Client: An arginine stands out in this site, with several nanobody side chains gathered around it. The target is a helix-turn-helix DNA-binding domain protein from Caudoviricetes.

Target sequence: MNATELLDQLREKVEALEEENEALRNQLAIGRRELGFDKVGSSRPNRPKLTRREVSDIRDAYHRGMSQADLARSYDVNPATISRTVRSVYHS

Starting nanobody: QVKLQQSGGGLVQPGGSLRLSCAASESILSIYVTGWYRQAPGNQRELVATILSSGRTLYADSVKGRFTISRDNAKNTVYLQMNNLEPGDTAVYYCNLGRGAGSSDSPDYWGQGTQVTVSS

Co-folded model of the target and the binder:
Amino acid sequence: MNATELLDQLREKVEALEEENEALRNQLAIGRRELGFDKVGSSRPNRPKLTRREVSDIRDAYHRGMSQADLARSYDVNPATISRTVRSVYHS
Amino acid sequence: QVKLQQSGGGLVQPGGSLRLSCAASESILSIYVTGWYRQAPGNQRELVATILSSGRTLYADSVKGRFTISRDNAKNTVYLQMNNLEPGDTAVYYCNLGRGAGSSDSPDYWGQGTQVTVSS
Repeated sequence: MNATELLDQLREKVEALEEENEALRNQLAIGRRELGFDKVGSSRPNRPKLTRREVSDIRDAYHRGMSQADLARSYDVNPATISRTVRSVYHS
Repeated sequence: QVKLQQSGGGLVQPGGSLRLSCAASESILSIYVTGWYRQAPGNQRELVATILSSGRTLYADSVKGRFTISRDNAKNTVYLQMNNLEPGDTAVYYCNLGRGAGSSDSPDYWGQGTQVTVSS
């Protein structure tokens, strides 16, 4: 298999994964709305904000190799919270 | 200036136990993130257990319930108790002290590594 054929196969796989990812995100958004995750004060409580110490601990653990899934489970927060915590968008 | 001296390791049968030790030459464990990594041949190094400076412990799913990380600040020593070992735990194990993401104030420190082999 030459490099051009390999790149075409990779492009097709990436496109398929992106489509699946978008479909899964839509399903998650629908489920979150029906469960009230997008509303403050719904019947399902949101996790309180992480403390400054917890944010530091999570960043340390992630950069040292702990997975975001393990961190979300360990701190009982949505995976999106871990993702935002480990990005530079949260300055600190 | 900080040196990490590892001890323990070796050959053990499946289901067996080992205890790894990592002694620091200075009293710094309370301000560093400490952890144990492992690297099997042909694989990337992976974090298996860590103690954050707060004292909180975290584990990779592959070792949760079987491995226990601990430290003795008075002896400046970090331990990894490994129980119910499996052939998939075979690797060179490294201890590490680090300050975490974005910290350039102190270098990371690594132990010399110790071989753990789980084989019948």

Consultant: That is the target's Arg64, numbering sequentially along each chain, without an antibody scheme. The binder's Tyr37 and Asn96 hydrogen-bond to it, while Val33 and Leu47 pack against it. All structures and outcomes here are computed predictions, untested by experiment.

Client: What happens with leucine 52 to phenylalanine and serine 54 to aspartate in the binder's CDR2, plus glycine 100 to valine and alanine 101 to serine in CDR3?

Consultant: This mutant is predicted to destabilize the complex. In the parent, the best design so far, Leu52 touches the target's Asp57 and Ala61, Ser54 hydrogen-bonds to Asp57, Gly100 grazes Asp60, and Ala101 meets Arg59 and His63. The mutant has no reliable pose, and the four effects cannot be separated.

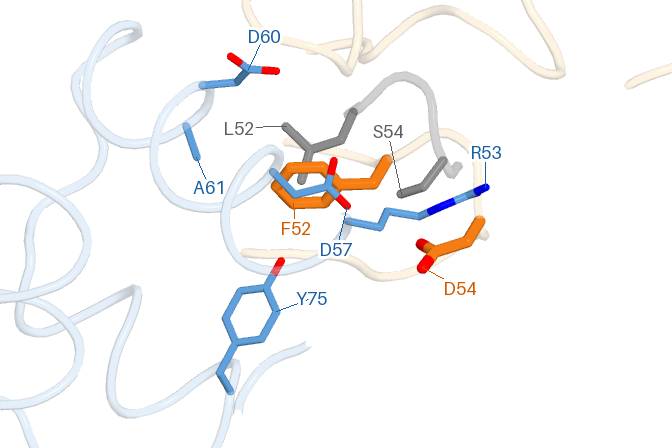
Leucine 52 to phenylalanine and serine 54 to aspartate, with old side chains gray, new ones orange, and target residues including Asp57 and Ala61 blue. Only one of the repeated predictions is pictured each time, with dashes for its possible hydrogen bonds; only those that persist from model to model count as bonds in the text.

Client: And isoleucine 28 to valine, in CDR1?

Consultant: The modelled interface is essentially unchanged. Neither side chain keeps a steady hold on the target, so the missing methyl probably matters little. The parent stays.

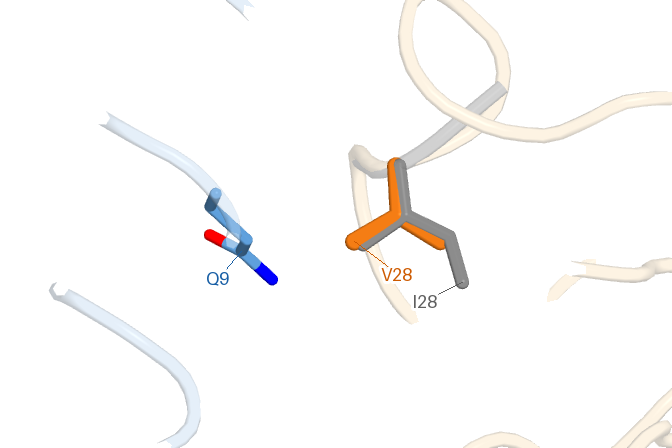
Isoleucine 28 to valine, with the target's Gln9.

Client: Serine 54 to aspartate alone?

Consultant: It is predicted to weaken binding. Serine rests against the target's Arg53 and hydrogen-bonds to Asp57, whereas the mutant cannot be placed confidently. Facing one carboxylate with another plausibly replaces that bond with repulsion.

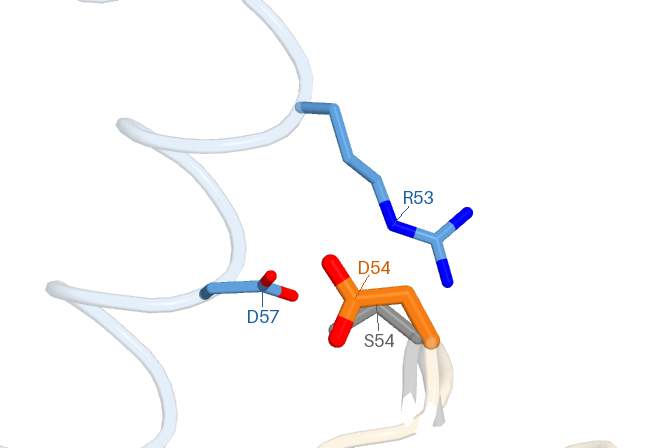
Serine 54 to aspartate, overlaid on the parent's pose beside target Arg53 and Asp57.

Client: What about serine 54 to glutamate, arginine 56 to serine and leucine 58 to isoleucine in CDR2, with leucine 97 to glutamate in CDR3?

Consultant: By the score, that mutant is inferior. The parent's Arg56 bonds to the target's Ser74 backbone and lies against Tyr75, Leu58 contacts Met66 and Tyr75, and Leu97 brushes Arg64. No dependable pose remains. Another acid near Asp57 is suspect, but any of these changes could contribute.

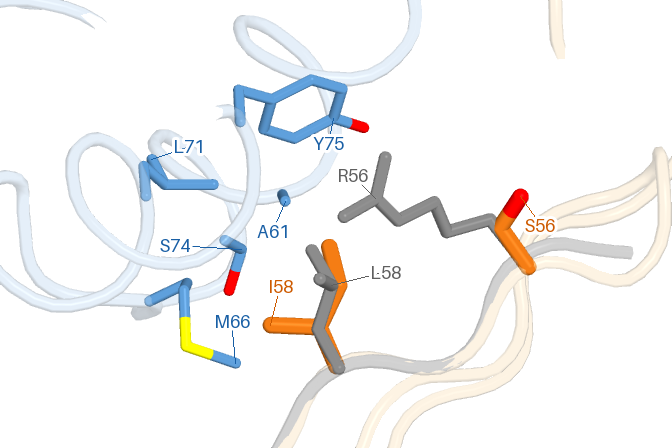
Leucine 58 to isoleucine and arginine 56 to serine, overlaid near target Met66, Ser74 and Tyr75.

Client: Leucine 52 to glycine?

Consultant: The modelled interface deteriorates, and the pose becomes uncertain. Glycine removes the side chain covering the target's Asp57 and Ala61, probably leaving a gap and loosening the loop.

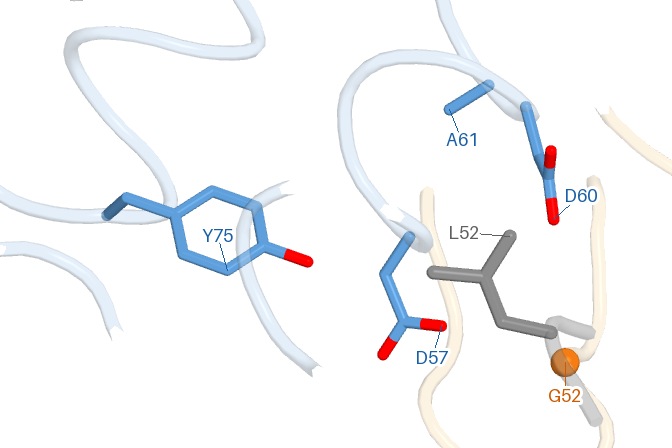
Leucine 52 to glycine, overlaid near target Asp57, Asp60 and Ala61.

Client: Tyrosine 59 to tryptophan, at the end of CDR2?

Consultant: It is about level with the parent by the score, and is not kept. The pose shifts, but either ring only skims the target's Met66 and Asp70, so the larger one apparently adds little.

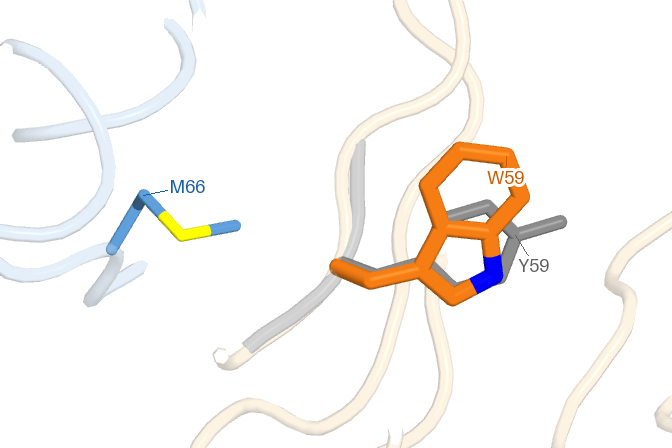
Tyrosine 59 to tryptophan, beside the target's Met66.

Client: Serine 106 to aspartate, in CDR3?

Consultant: This is predicted to stabilize the complex greatly, and the mutant becomes the parent. Neither residue touches the target steadily. Elsewhere, the binder's Leu52 gains contact with the target's Asp60. Extra negative charge might suit this arginine-rich site, or alter the loop's shape, but the contacts do not explain so large a gain.

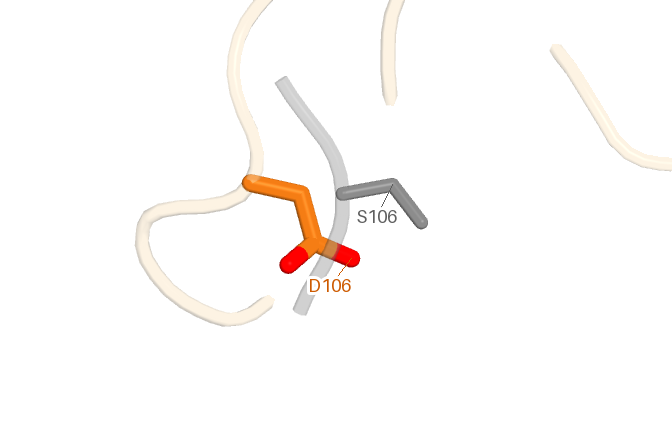
Serine 106 to aspartate, with no target residue close enough to draw.

Client: With Asp106 in place, leucine 58 to tyrosine?

Consultant: Predicted binding weakens sharply. Leucine sits against the target's Tyr75, while the mutant finds no convincing pose. A rigid phenol ring may fit poorly there.

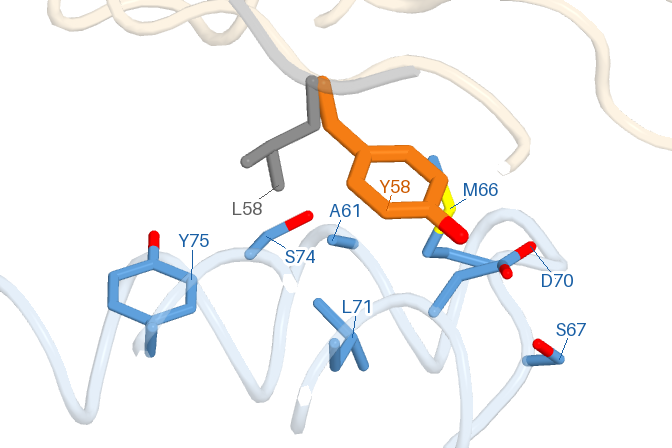
Leucine 58 to tyrosine, overlaid near target Met66, Leu71 and Tyr75.

Client: Leucine 58 to methionine?

Consultant: That mutant is far inferior by the score, with its placement unresolved. Methionine is nonpolar and similar in volume, so I infer that leucine's compact, branched shape matters against the target's Tyr75.

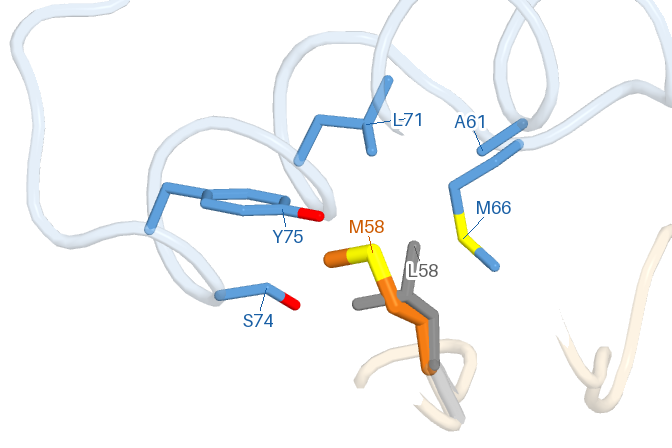
Leucine 58 to methionine, overlaid near target Ala61, Met66 and Tyr75.

Client: Glycine 98 to leucine, in CDR3?

Consultant: The modelled interface deteriorates severely. Glycine lies just within reach of the target's Arg64, and with leucine no trustworthy pose emerges. A side chain might crowd the arginine or prevent a backbone turn that glycine allows.

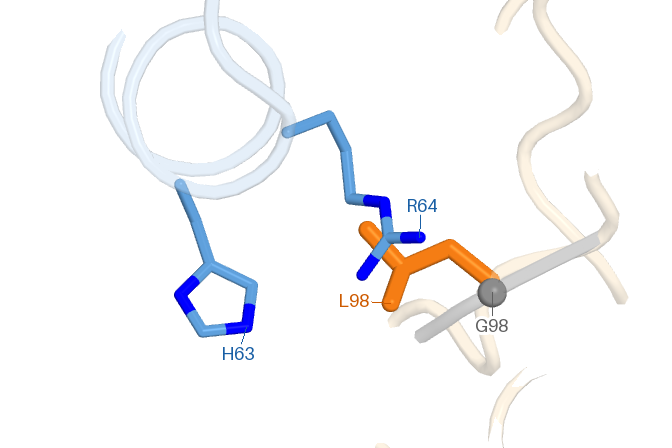
Glycine 98 to leucine, overlaid near target His63 and Arg64.

Client: Take threonine 50 to glutamine, leucine 52 to tyrosine and arginine 56 to lysine in CDR2, with arginine 99 to serine in CDR3.

Consultant: Together they are predicted to destabilize the complex strongly. In the parent, Thr50 grazes the target's Met66, Leu52 covers Asp57, Asp60 and Ala61, Arg56 leans on Tyr75, and Arg99's backbone bonds to Arg64. The mutant's position is too uncertain to trace contacts, and no single change can be blamed.

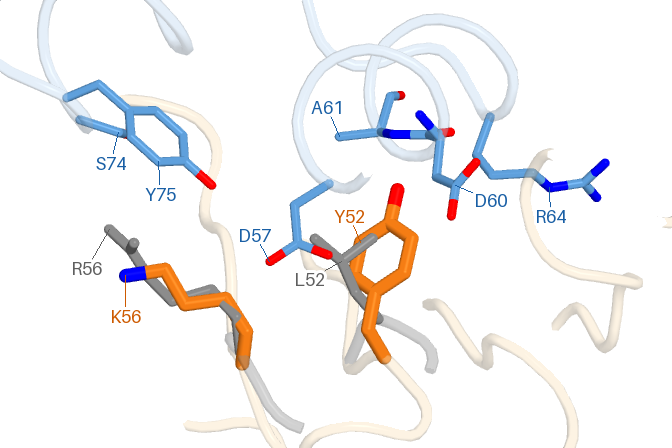
Leucine 52 to tyrosine and arginine 56 to lysine, overlaid near target Asp57, Ala61 and Tyr75.

Client: Leucine 58 to phenylalanine?

Consultant: By the score it is much inferior. Leucine's contact with the target's Tyr75 gives way to an unreliable pose. Phenylalanine lacks tyrosine's hydroxyl, which again suggests that shape matters more than polarity here.

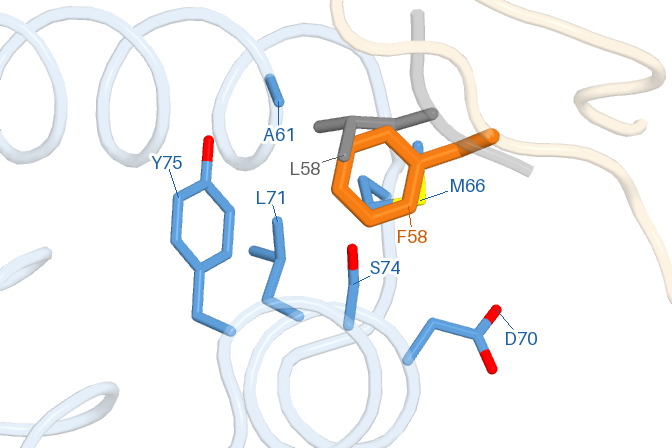
Leucine 58 to phenylalanine, near target Met66, Leu71 and Tyr75.

Client: Serine 53 to leucine, in CDR2?

Consultant: The modelled interface improves, making this the new parent. Both residues only brush the target's Asp60, and the binder's Leu52 loses its contact with that aspartate. The contacts leave the gain unexplained.

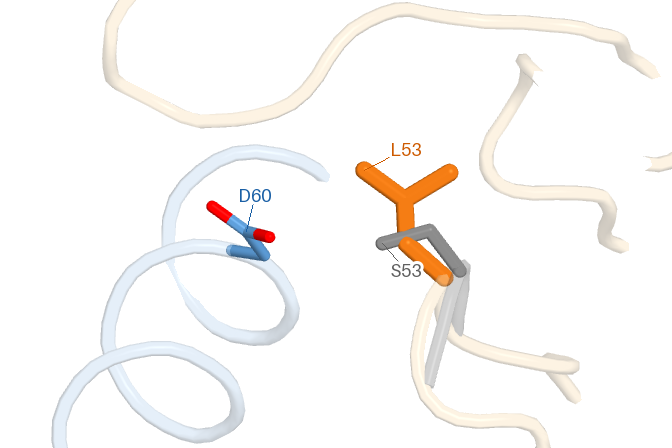
Serine 53 to leucine, beside the target's Asp60.

Client: Arginine 99 to lysine, in CDR3?

Consultant: Predicted binding holds about steady, so arginine stays. Each has only marginal contact with the target's His63 and Arg64, and both are long and positive, which probably makes them interchangeable.

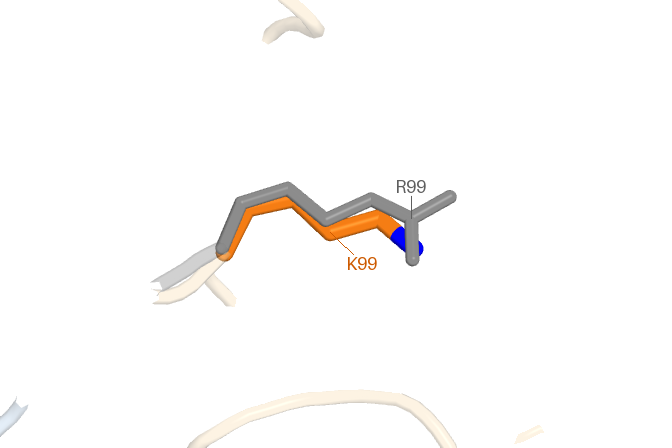
Arginine 99 to lysine, with no target residue close enough to draw.

Client: Leucine 52 to glutamine?

Consultant: It is predicted to weaken binding considerably. Glutamine keeps contact with the target's Asp57 but loses Ala61, whose methyl group likely prefers a nonpolar partner. The binder's Arg56 gains a salt bridge to the target's Glu54. However, the binder's Tyr37 loses its bond to the Arg64 backbone, and Ala101 leaves Arg59 and His63, suggesting a wider slip.

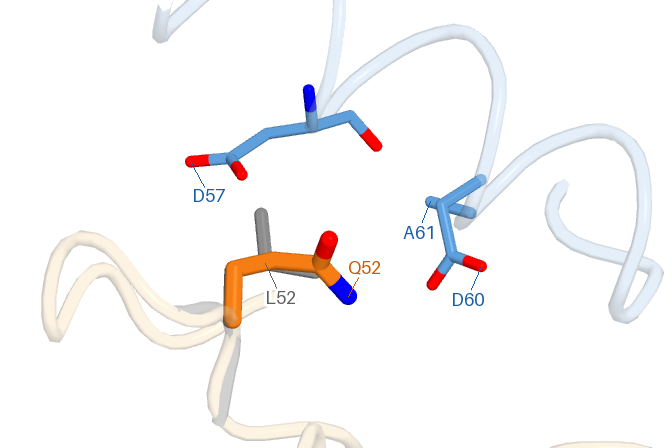
Leucine 52 to glutamine, near target Asp57, Asp60 and Ala61.

Client: How about isoleucine 28 to valine and valine 33 to isoleucine in CDR1, threonine 57 to isoleucine in CDR2, and proline 107 to alanine in CDR3?

Consultant: This mutant is superior by the score, and all four changes carry forward. Val33 touches only the target's Arg64 in the parent, whereas Ile33 also reaches Asp60, and the binder's Tyr37 gains packing against Arg64. The other three positions have no steady contact before or after. Isoleucine's extra carbon may fill space, but its contribution is not isolated.

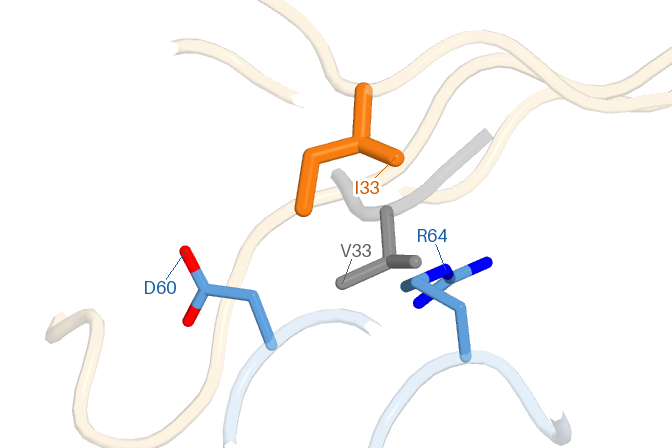
Valine 33 to isoleucine, beside target Asp60 and Arg64.

Client: On this parent, leucine 58 to tyrosine?

Consultant: A large deterioration of the modelled interface follows. Tyrosine retains leucine's partners, the target's Met66 and Tyr75, adds Ala61 and Leu71, and hydrogen-bonds to Tyr75. Yet the binder's Leu47 loses Arg64, and its Asp61 loses a backbone bond to the target's Asp70. The ring seems to gain local contacts by displacing the framework.

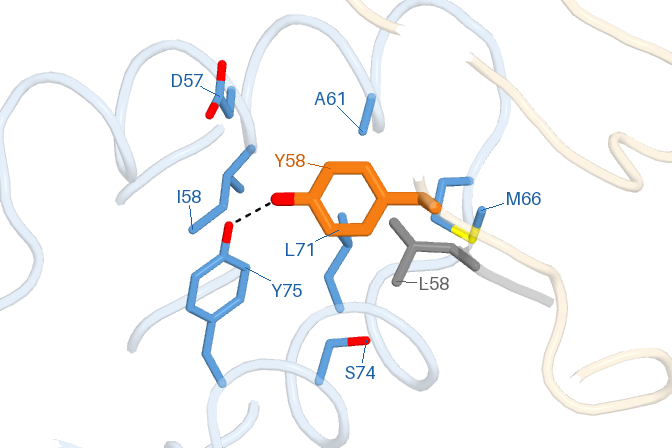
Leucine 58 to tyrosine, among target Ala61, Met66, Leu71 and Tyr75.

Client: Which design comes out best overall?

Consultant: The one carrying Val28, Ile33, Leu53, Ile57, Asp106 and Ala107. It is far superior to the start by the score, and its interface is confidently predicted.

Final nanobody: QVKLQQSGGGLVQPGGSLRLSCAASESVLSIYITGWYRQAPGNQRELVATILLSGRILYADSVKGRFTISRDNAKNTVYLQMNNLEPGDTAVYYCNLGRGAGSSDDADYWGQGTQVTVSS

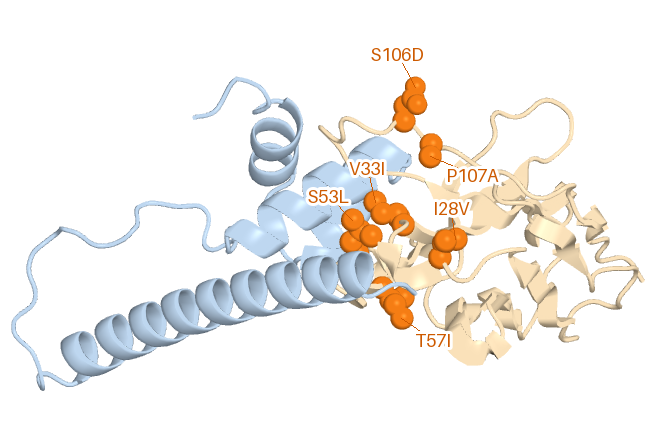
The final complex, with the target pale blue, the binder pale orange, and side chains differing from the start as orange spheres.

Client: What does this target want from a binder?

Consultant: The predictions favor surrounding the target's Arg64 with nonpolar packing from Ile33 and Leu47, hydrogen bonds from Tyr37 and Asn96, and a salt bridge from Asp108. The binder's Asp61 pairs with Arg73, and its small Ala101 fits against Arg59 and His63.

In CDR2, they favor leucine at 52 over the target's Ala61, leucine at 58 against Met66 and Tyr75, and a small hydrogen-bond donor at 54 facing Asp57. Aspartate at 106 and leucine at 53 help for reasons the contacts do not reveal. The models argue against an acid at 54, glycine or glutamine at 52, methionine or aromatic rings at 58, and leucine in place of Gly98.